Notes on a minibinder for a DUF600 family protein from Bacillaceae

The target was a DUF600 family protein from Bacillaceae, possibly one domain of the full protein.

Target sequence: MEKELNRLYREVAETVNEMIPEEWEKFYFYAQISETGGGTYFFYNNLRSKEKYKYSVGIPFKYEVDEEEFERKEDSLYKLSKELRNVFKDNQQKTLVLLYDVS

Starting binder, the first working design: MKLKKAIFLDDFLDELEFDEDEEDEEEIEMLLLEMYAKAAKAAAEKNNPEAAKLIDEAMDKLNSGDLKGAYKSIKETFDLLQ

The predicted pose of the binder on its target:
Amino acid sequence: MEKELNRLYREVAETVNEMIPEEWEKFYFYAQISETGGGTYFFYNNLRSKEKYKYSVGIPFKYEVDEEEFERKEDSLYKLSKELRNVFKDNQQKTLVLLYDVS
Amino acid sequence: MKLKKAIFLDDFLDELEFDEDEEDEEEIEMLLLEMYAKAAKAAAEKNNPEAAKLIDEAMDKLNSGDLKGAYKSIKETFDLLQ
Repeated sequence: MEKELNRLYREVAETVNEMIPEEWEKFYFYAQISETGGGTYFFYNNLRSKEKYKYSVGIPFKYEVDEEEFERKEDSLYKLSKELRNVFKDNQQKTLVLLYDVS
Repeated sequence: MKLKKAIFLDDFLDELEFDEDEEDEEEIEMLLLEMYAKAAKAAAEKNNPEAAKLIDEAMDKLNSGDLKGAYKSIKETFDLLQ
């Protein structure tokens, strides 16, 4: 049980890290998972900039990223959030927020 | 990379309180970012230029540390889109 949760947390971090096109200090990952639908997104700050937060939705519009690869990673995050929902069955209809620091 | 917090949010906060307690900054940021995301989605769905401008201002205020100003801009976005 805890091993499955730790794997999911690690895979979220690895996927988001691959999606951020710059050095980051921390990010907040949001997952709304319900039987009727949901979404995932994140915000991060730049490690060396006064700008604190950038919205994941804006990354493909501001950076030259491979859009197909970015969409595949968004799909991966969504699948991970569904697995997290299965772990936390009593928290349906809520938003899970994960805060990560750079290591 | 290290997971620092895992929190469930079950309400949209209409009464976010700004106090002088510095220990809550990460929680305030977390809540404001969620409010921002919901307001930005609503503004985009309505395709409303004035709402889009308010959302840009909200992010600028968040990034300058003006948390109360960001909150105000987000609330104005929702009021505009009613």

Every structure here was modeled and every effect on binding was estimated from those models; none of it has been tested at the bench.

The first candidate carried the mutations E34G and Y36K, both in the binder's first helix. Its binding to the target was predicted to be far weaker than the working design's, so it was dropped. Glu34 had packed against target Tyr30, and Tyr36 against target Phe43 and Tyr55. Gly34 made only slight contact with Tyr30 and Tyr41, and Lys36 held no lasting contact. Replacing an aromatic ring with a charged chain beside Phe43 and Tyr55 probably cost packing, though the two mutations were not separated.

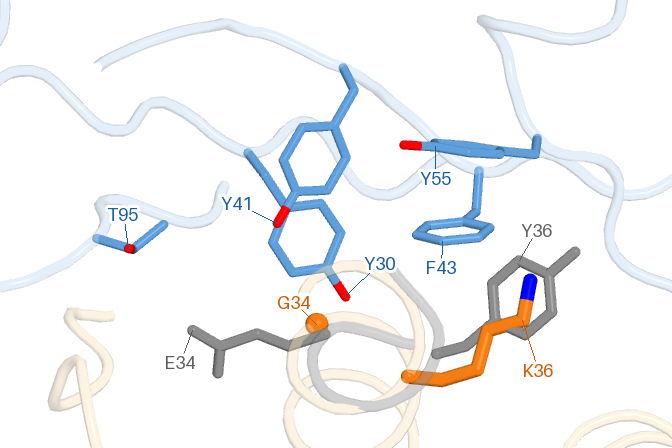
E34G and Y36K near target residues Tyr30, Tyr41, Phe43, Tyr55 and Thr95, with the old side chains in gray, the new ones in orange and the target in blue. Throughout, dashed lines are the polar contacts of just the one model drawn; the text follows the consensus of the predictions, so the two can differ.

The second candidate combined F8A in the first strand, L33I in the first helix and L62M in the second. When these were modeled, the complex was strongly destabilized, and the working design stood. Phe8 had packed on target Phe88, Asn91, Lys94 and Leu96; Leu33 on Tyr28, Tyr30, Phe43 and Tyr53; Leu62 had only grazed Lys52. The model settled on no reliable placement for the variant, so its new contacts cannot be read. Alanine's small size at position 8 may have contributed.

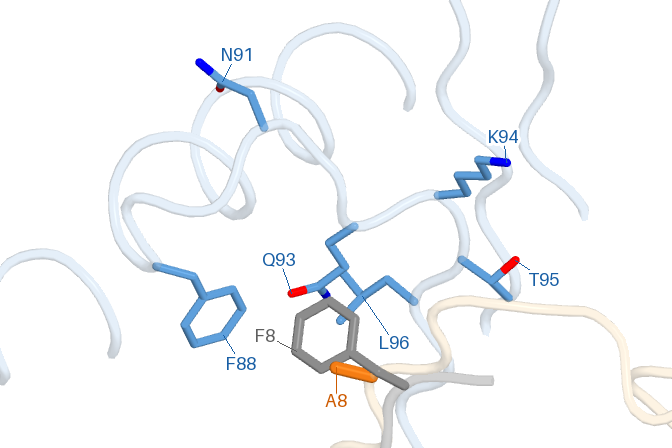
F8A near target residues Phe88, Asn91, Gln93, Lys94, Thr95 and Leu96.

The third candidate carried L3H and F8V in the first strand and L62I in the second helix. Its engagement with the target likely faded badly, and it was not kept. Leu3 had packed on target Tyr9, Leu98 and Tyr100; His3 kept the two tyrosines but lost Leu98. Val8 made only light contact with Asp90, Lys94 and Thr95, leaving Phe88 and Leu96 without the packing Phe8 had given them. The smaller, ring-free side chain probably filled that area poorly, but the trial does not isolate it.

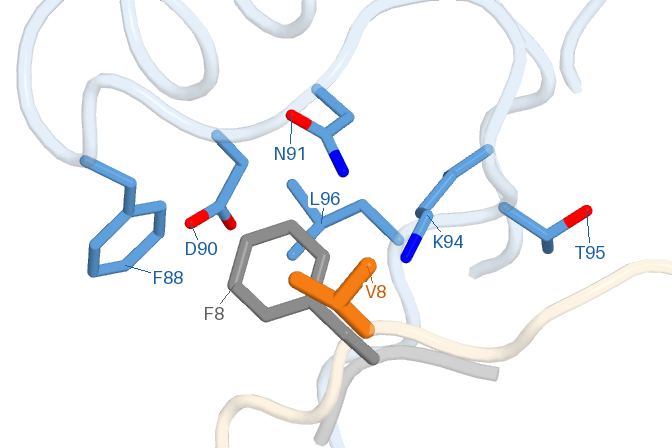
F8V near target residues Phe88, Asp90, Asn91, Lys94, Thr95 and Leu96.

The fourth candidate joined L3F in the first strand to E29Q and M30Q in the first helix. It was predicted to bind far less strongly than the working design, which remained in place. Glu29 had formed a salt bridge with target Lys26 and hydrogen bonds to Tyr28 and Tyr53. Met30 had packed on Tyr28, Tyr30 and Val97. Glutamine removes the charge at 29 and puts a polar group among hydrophobic neighbors at 30, a plausible source of the loss. No dependable pose emerged to confirm it.

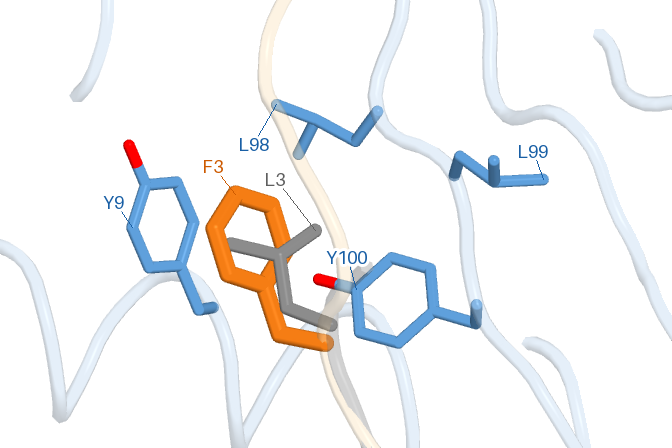
L3F near target residues Tyr9, Leu98, Leu99 and Tyr100.

The fifth candidate placed M1F at the binder's start and L3K in its first strand. When modeled, the complex was essentially unaffected, and the working design was retained. Phe1 still packed on target Ala13, Glu14, Asn17 and Trp24, as Met1 had, but the backbone hydrogen bond to Ser103 was gone. Lys3 lost Leu98 yet kept Tyr9 and Tyr100, perhaps because the long hydrocarbon part of lysine can still lie against those rings.

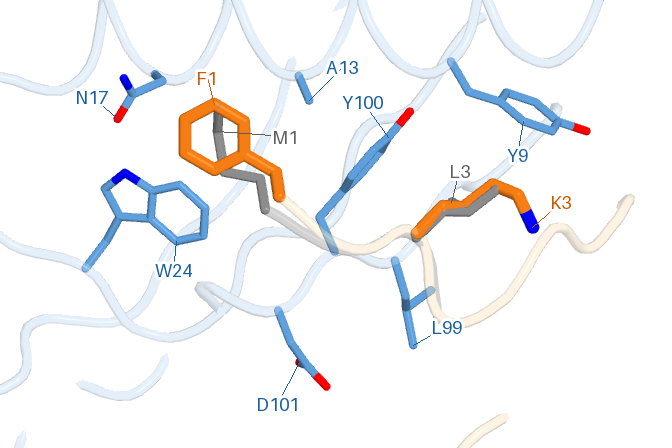
M1F and L3K near target residues Tyr9, Ala13, Asn17, Trp24, Leu99, Tyr100 and Asp101.

The sixth candidate carried L3V and A6V in the first strand and E26N in the first helix. Its engagement with the target likely held steady, and the mutations were not carried forward. Val3 kept all of Leu3's contacts, with target Tyr9, Leu98 and Tyr100. Ala6 had made only light contact; Val6 packed on Tyr9 and Leu98. Asn26 lost the packing Glu26 had on Leu99. The added hydrophobic contact at 6 may have offset that loss.

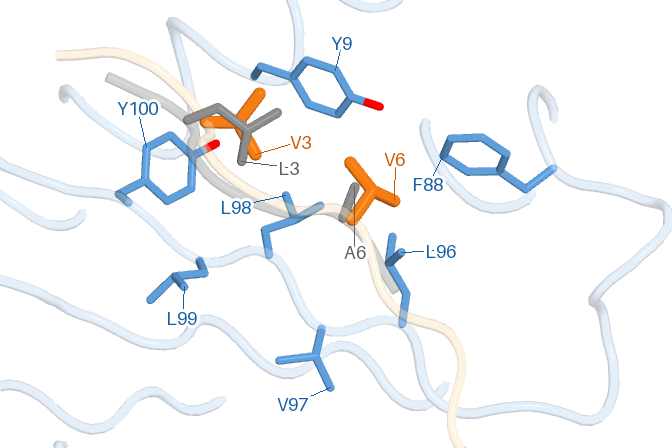
L3V and A6V near target residues Tyr9, Phe88, Leu96, Val97, Leu98, Leu99 and Tyr100.

The seventh candidate had two mutations in the first helix, L33F and A37H. It was predicted to bind more strongly than the working design and replaced it. Phe33 packed on the same target residues as Leu33: Tyr28, Tyr30, Phe43 and Tyr53. Ala37 had packed on Tyr41 and Phe43; His37 kept Tyr41 and gained a hydrogen bond to Tyr55. A larger ring among aromatic neighbors and a new polar link both suit this region, and the trial cannot say which mattered more.

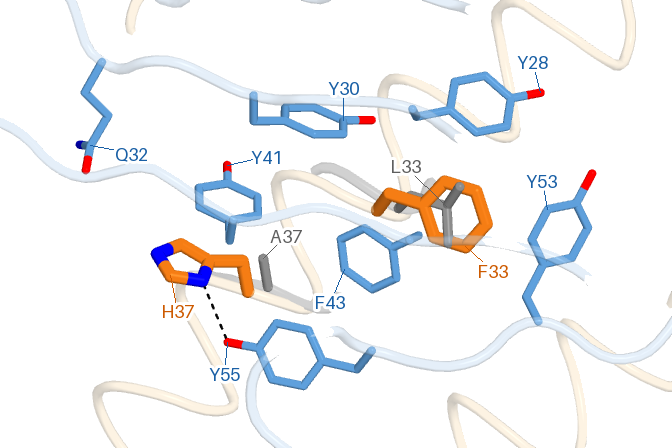
L33F and A37H near target residues Tyr28, Tyr30, Gln32, Tyr41, Phe43, Tyr53 and Tyr55.

The eighth candidate added A40R in the first helix and N63Q in the second to the new working design. When modeled, the complex was strongly destabilized, and both mutations were dropped. Ala40 had packed on target Tyr55. Asn63 had packed on Lys52, and its side chain had hydrogen-bonded to the backbone of Tyr53. The variant's placement was too uncertain to show what replaced those contacts. Glutamine's extra length may have disturbed the bond at 63, but that is only a possibility.

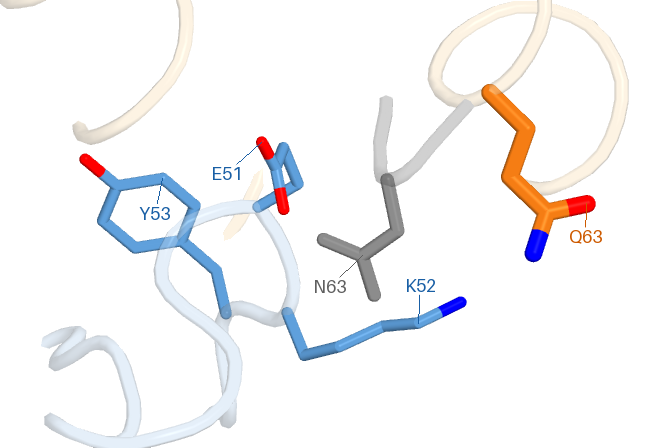
N63Q near target residues Glu51, Lys52 and Tyr53, with the variant laid onto the earlier design's pose.

The ninth candidate brought together I7V and D10E in the first strand and A40R in the first helix. Its engagement with the target likely weakened greatly, leaving the working design unchanged. Yet Val7 kept the backbone pairing with target Val97, and Arg40 still packed on Tyr55. Glu10 gave up Asp10's salt bridge with Lys94 but packed on Lys94 and Thr95, while neighboring Asp11 gained a salt bridge with Lys94. Met59 lost its packing on Tyr53. These contacts do not account for so large a drop.

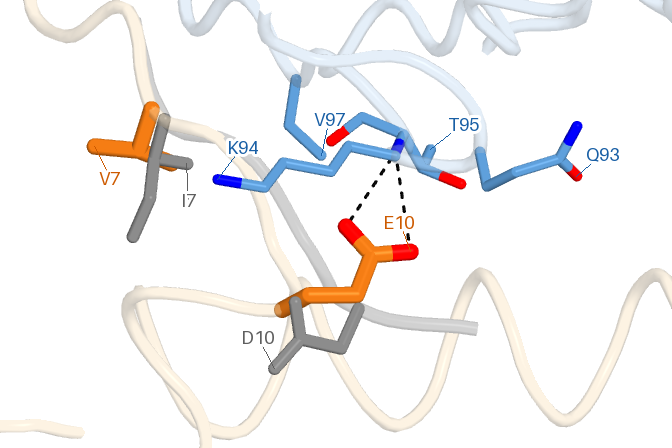
I7V and D10E near target residues Gln93, Lys94, Thr95 and Val97.

The tenth candidate carried L3K in the first strand and H37I in the first helix. It was predicted to bind far less strongly than the working design and was set aside. Ile37 packed on target Tyr30, Tyr41, Phe43 and Tyr55, more widely than His37, but lost the hydrogen bond to Tyr55. Lys3 no longer packed on Tyr9, Leu98 or Tyr100, and Met1 lost Glu14 and Asn17. Losing the polar link at 37 may have hurt, but the shifts around Lys3 leave the cause open.

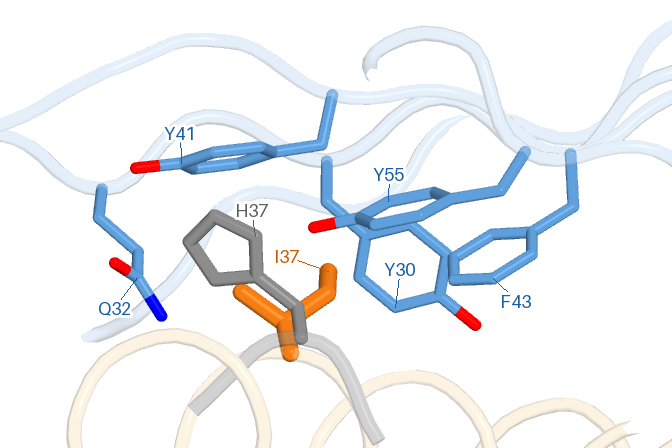
H37I near target residues Tyr30, Gln32, Tyr41, Phe43 and Tyr55.

The eleventh candidate combined A6I in the first strand with E29K and E34Y in the first helix. When modeled, the complex was stabilized, and this became the working design. Ile6 packed on target Tyr9 and Leu98, which Ala6 had only brushed. Lys29 lost Glu29's hydrogen bond to Tyr28 and kept slight contacts. Tyr34 gave up a hydrogen bond to Thr95 but packed on both Tyr30 and Thr95. The added hydrophobic and aromatic surface probably helped, though no single mutation can be credited.

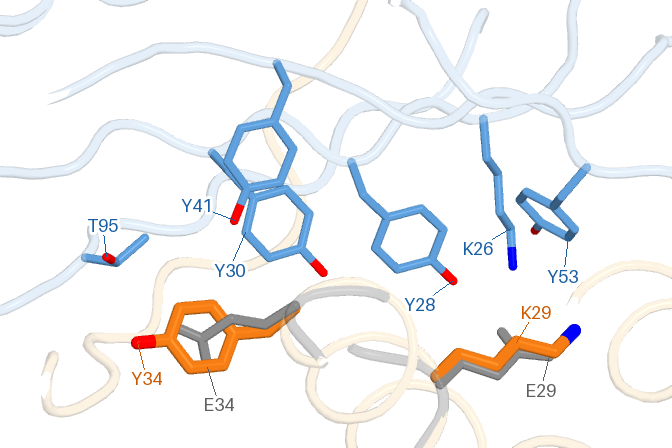
E29K and E34Y near target residues Lys26, Tyr28, Tyr30, Tyr41, Tyr53 and Thr95.

The twelfth candidate carried F8Y and L9R in the first strand and F33V in the first helix. Its engagement with the target likely fell away sharply, and the working design stayed. Tyr8 kept Phe88, Lys94 and Leu96, exchanging Asn91 for Asp90. Arg9 kept its backbone pairing with Thr95 but lost Leu9's packing on Val97. Val33 held Tyr30 and Phe43 but lost Tyr28 and Tyr53. Less hydrophobic cover at 9 and 33 is a reasonable explanation for the combined result.

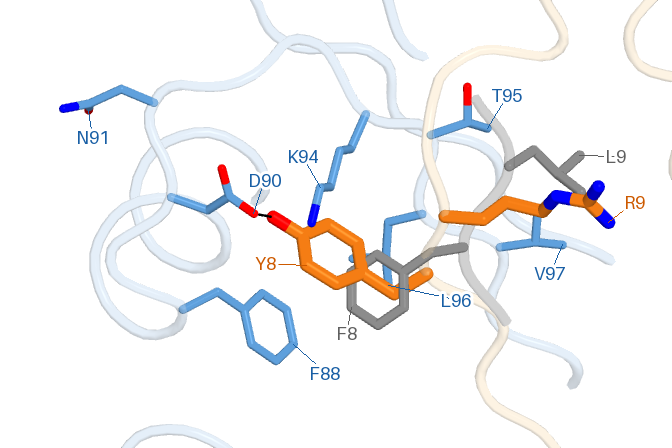
F8Y and L9R near target residues Phe88, Asp90, Asn91, Lys94, Thr95, Leu96 and Val97.

The thirteenth candidate paired L3F in the first strand with F12M in the following loop. It was predicted to bind about as strongly as the working design, which was kept. Phe3 packed on target Tyr9, Leu98 and Tyr100, just as Leu3 had. Met12 lost Phe12's contact with Gln93, and Glu26 lost its salt bridge with Lys26 while gaining packing on Tyr28. The hydrophobic contact preserved at 3 fits the small overall effect.

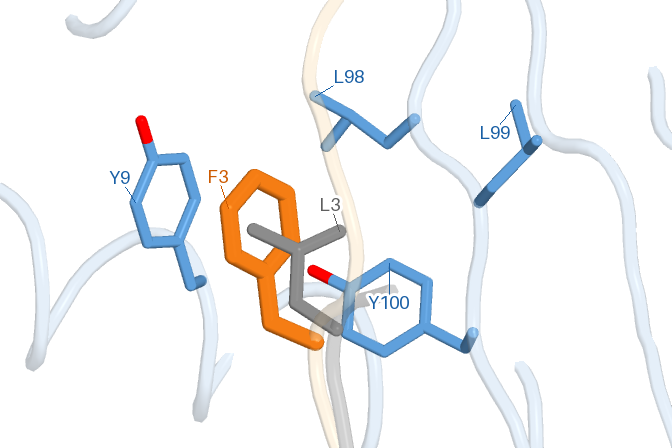
L3F near target residues Tyr9, Leu98, Leu99 and Tyr100.

The fourteenth candidate carried K2F, K5L and L9I, all in the first strand. When modeled, the complex was largely unaffected, and the mutations were not adopted. All three positions kept their backbone pairing: 2 with target Asp101, 5 with Leu99 and 9 with Thr95. Phe2 added packing on Ser103, Leu5 still packed on Leu99, and Ile9 on Val97. Met1 lost its packing on Glu14 and its backbone bond to Ser103. Exchanging one branched hydrophobic chain for another at 9 probably changed little.

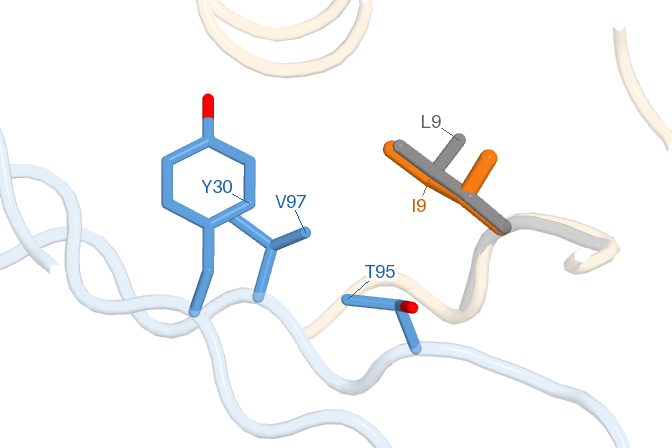
L9I near target residues Tyr30, Thr95 and Val97.

The fifteenth candidate carried I6A in the first strand with F33L and H37V in the first helix. Its engagement with the target likely declined severely, and it was rejected. Ala6 returned to light contact with target Tyr9, Val97 and Leu98. Leu33 packed on Tyr28 and Phe43 but lost Tyr30 and Tyr53. Val37 packed on Tyr41, Phe43 and Tyr55 without His37's hydrogen bond to Tyr55. Less hydrophobic surface at 6 and 33 and the missing polar link may all have contributed.

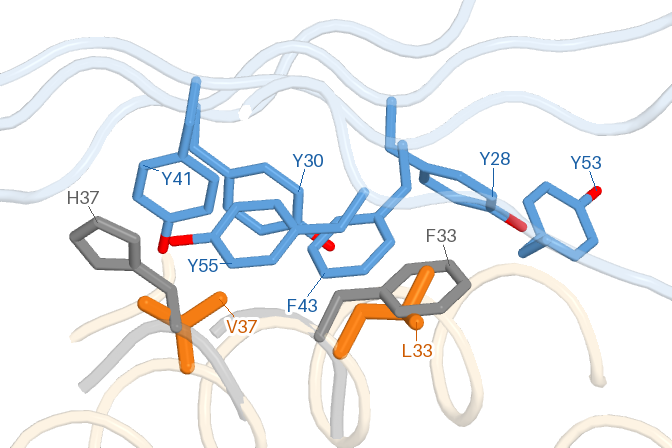
F33L and H37V near target residues Tyr28, Tyr30, Tyr41, Phe43, Tyr53 and Tyr55.

The sixteenth candidate carried L3Y and D10P in the first strand. It was predicted to bind about as strongly as the working design, which again remained. Tyr3 formed a backbone hydrogen bond with target Asp101 but lost Leu3's packing on Tyr9, Leu98 and Tyr100. Pro10 cannot carry Asp10's charge, so the salt bridge with Lys94 disappeared. New packing by Ile6 on Phe88 and by Glu26 on Tyr28 and Leu99 may have compensated.

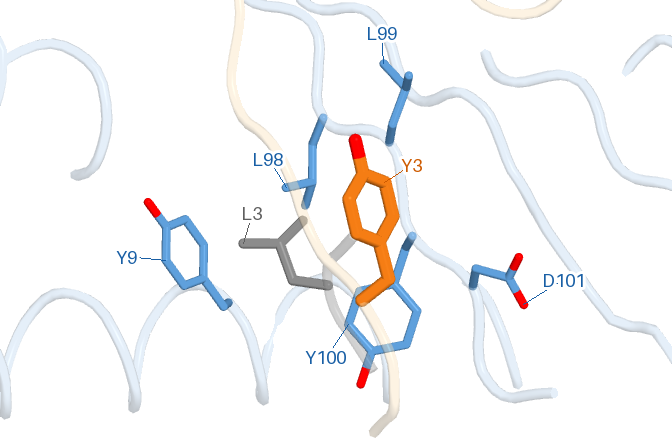
L3Y near target residues Tyr9, Leu98, Leu99, Tyr100 and Asp101.

The eleventh candidate therefore finished as the best design, predicted to bind far more strongly than the start. It carries A6I, E29K, L33F, E34Y and A37H.

Final binder sequence: MKLKKIIFLDDFLDELEFDEDEEDEEEIKMLLFYMYHKAAKAAAEKNNPEAAKLIDEAMDKLNSGDLKGAYKSIKETFDLLQ

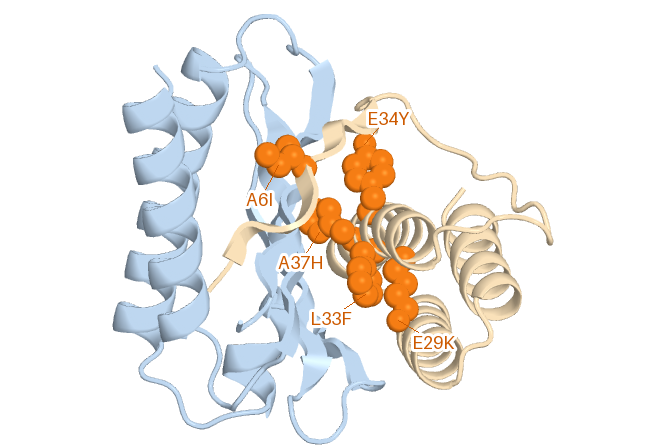
The whole final complex, with the target in pale blue, the binder in pale orange and the side chains that differ from the start as orange spheres.

The predictions favor a binder whose first strand pairs along target residues 95 to 101 while its first helix covers the aromatic patch of Tyr28, Tyr30, Tyr41, Phe43, Tyr53 and Tyr55. On that helix, they favor phenylalanine at 33, histidine at 37 and tyrosine at 34; candidates with smaller aliphatic chains at 33, or with isoleucine or valine at 37, all fared far worse, though always alongside other mutations. Keeping Tyr36 also looks prudent. On the strand, phenylalanine at 8 is the safest choice for Phe88 and Leu96, since every candidate that changed it lost heavily, again in company. Position 9 seems to want an aliphatic chain against Val97, and position 6 a bulkier one than alanine for Tyr9 and Leu98. Position 3 looks tolerant, and the salt bridge from Asp10 to Lys94 seems dispensable. Arginine at 40 is best avoided, because both candidates carrying it did far worse, but neither tested it alone.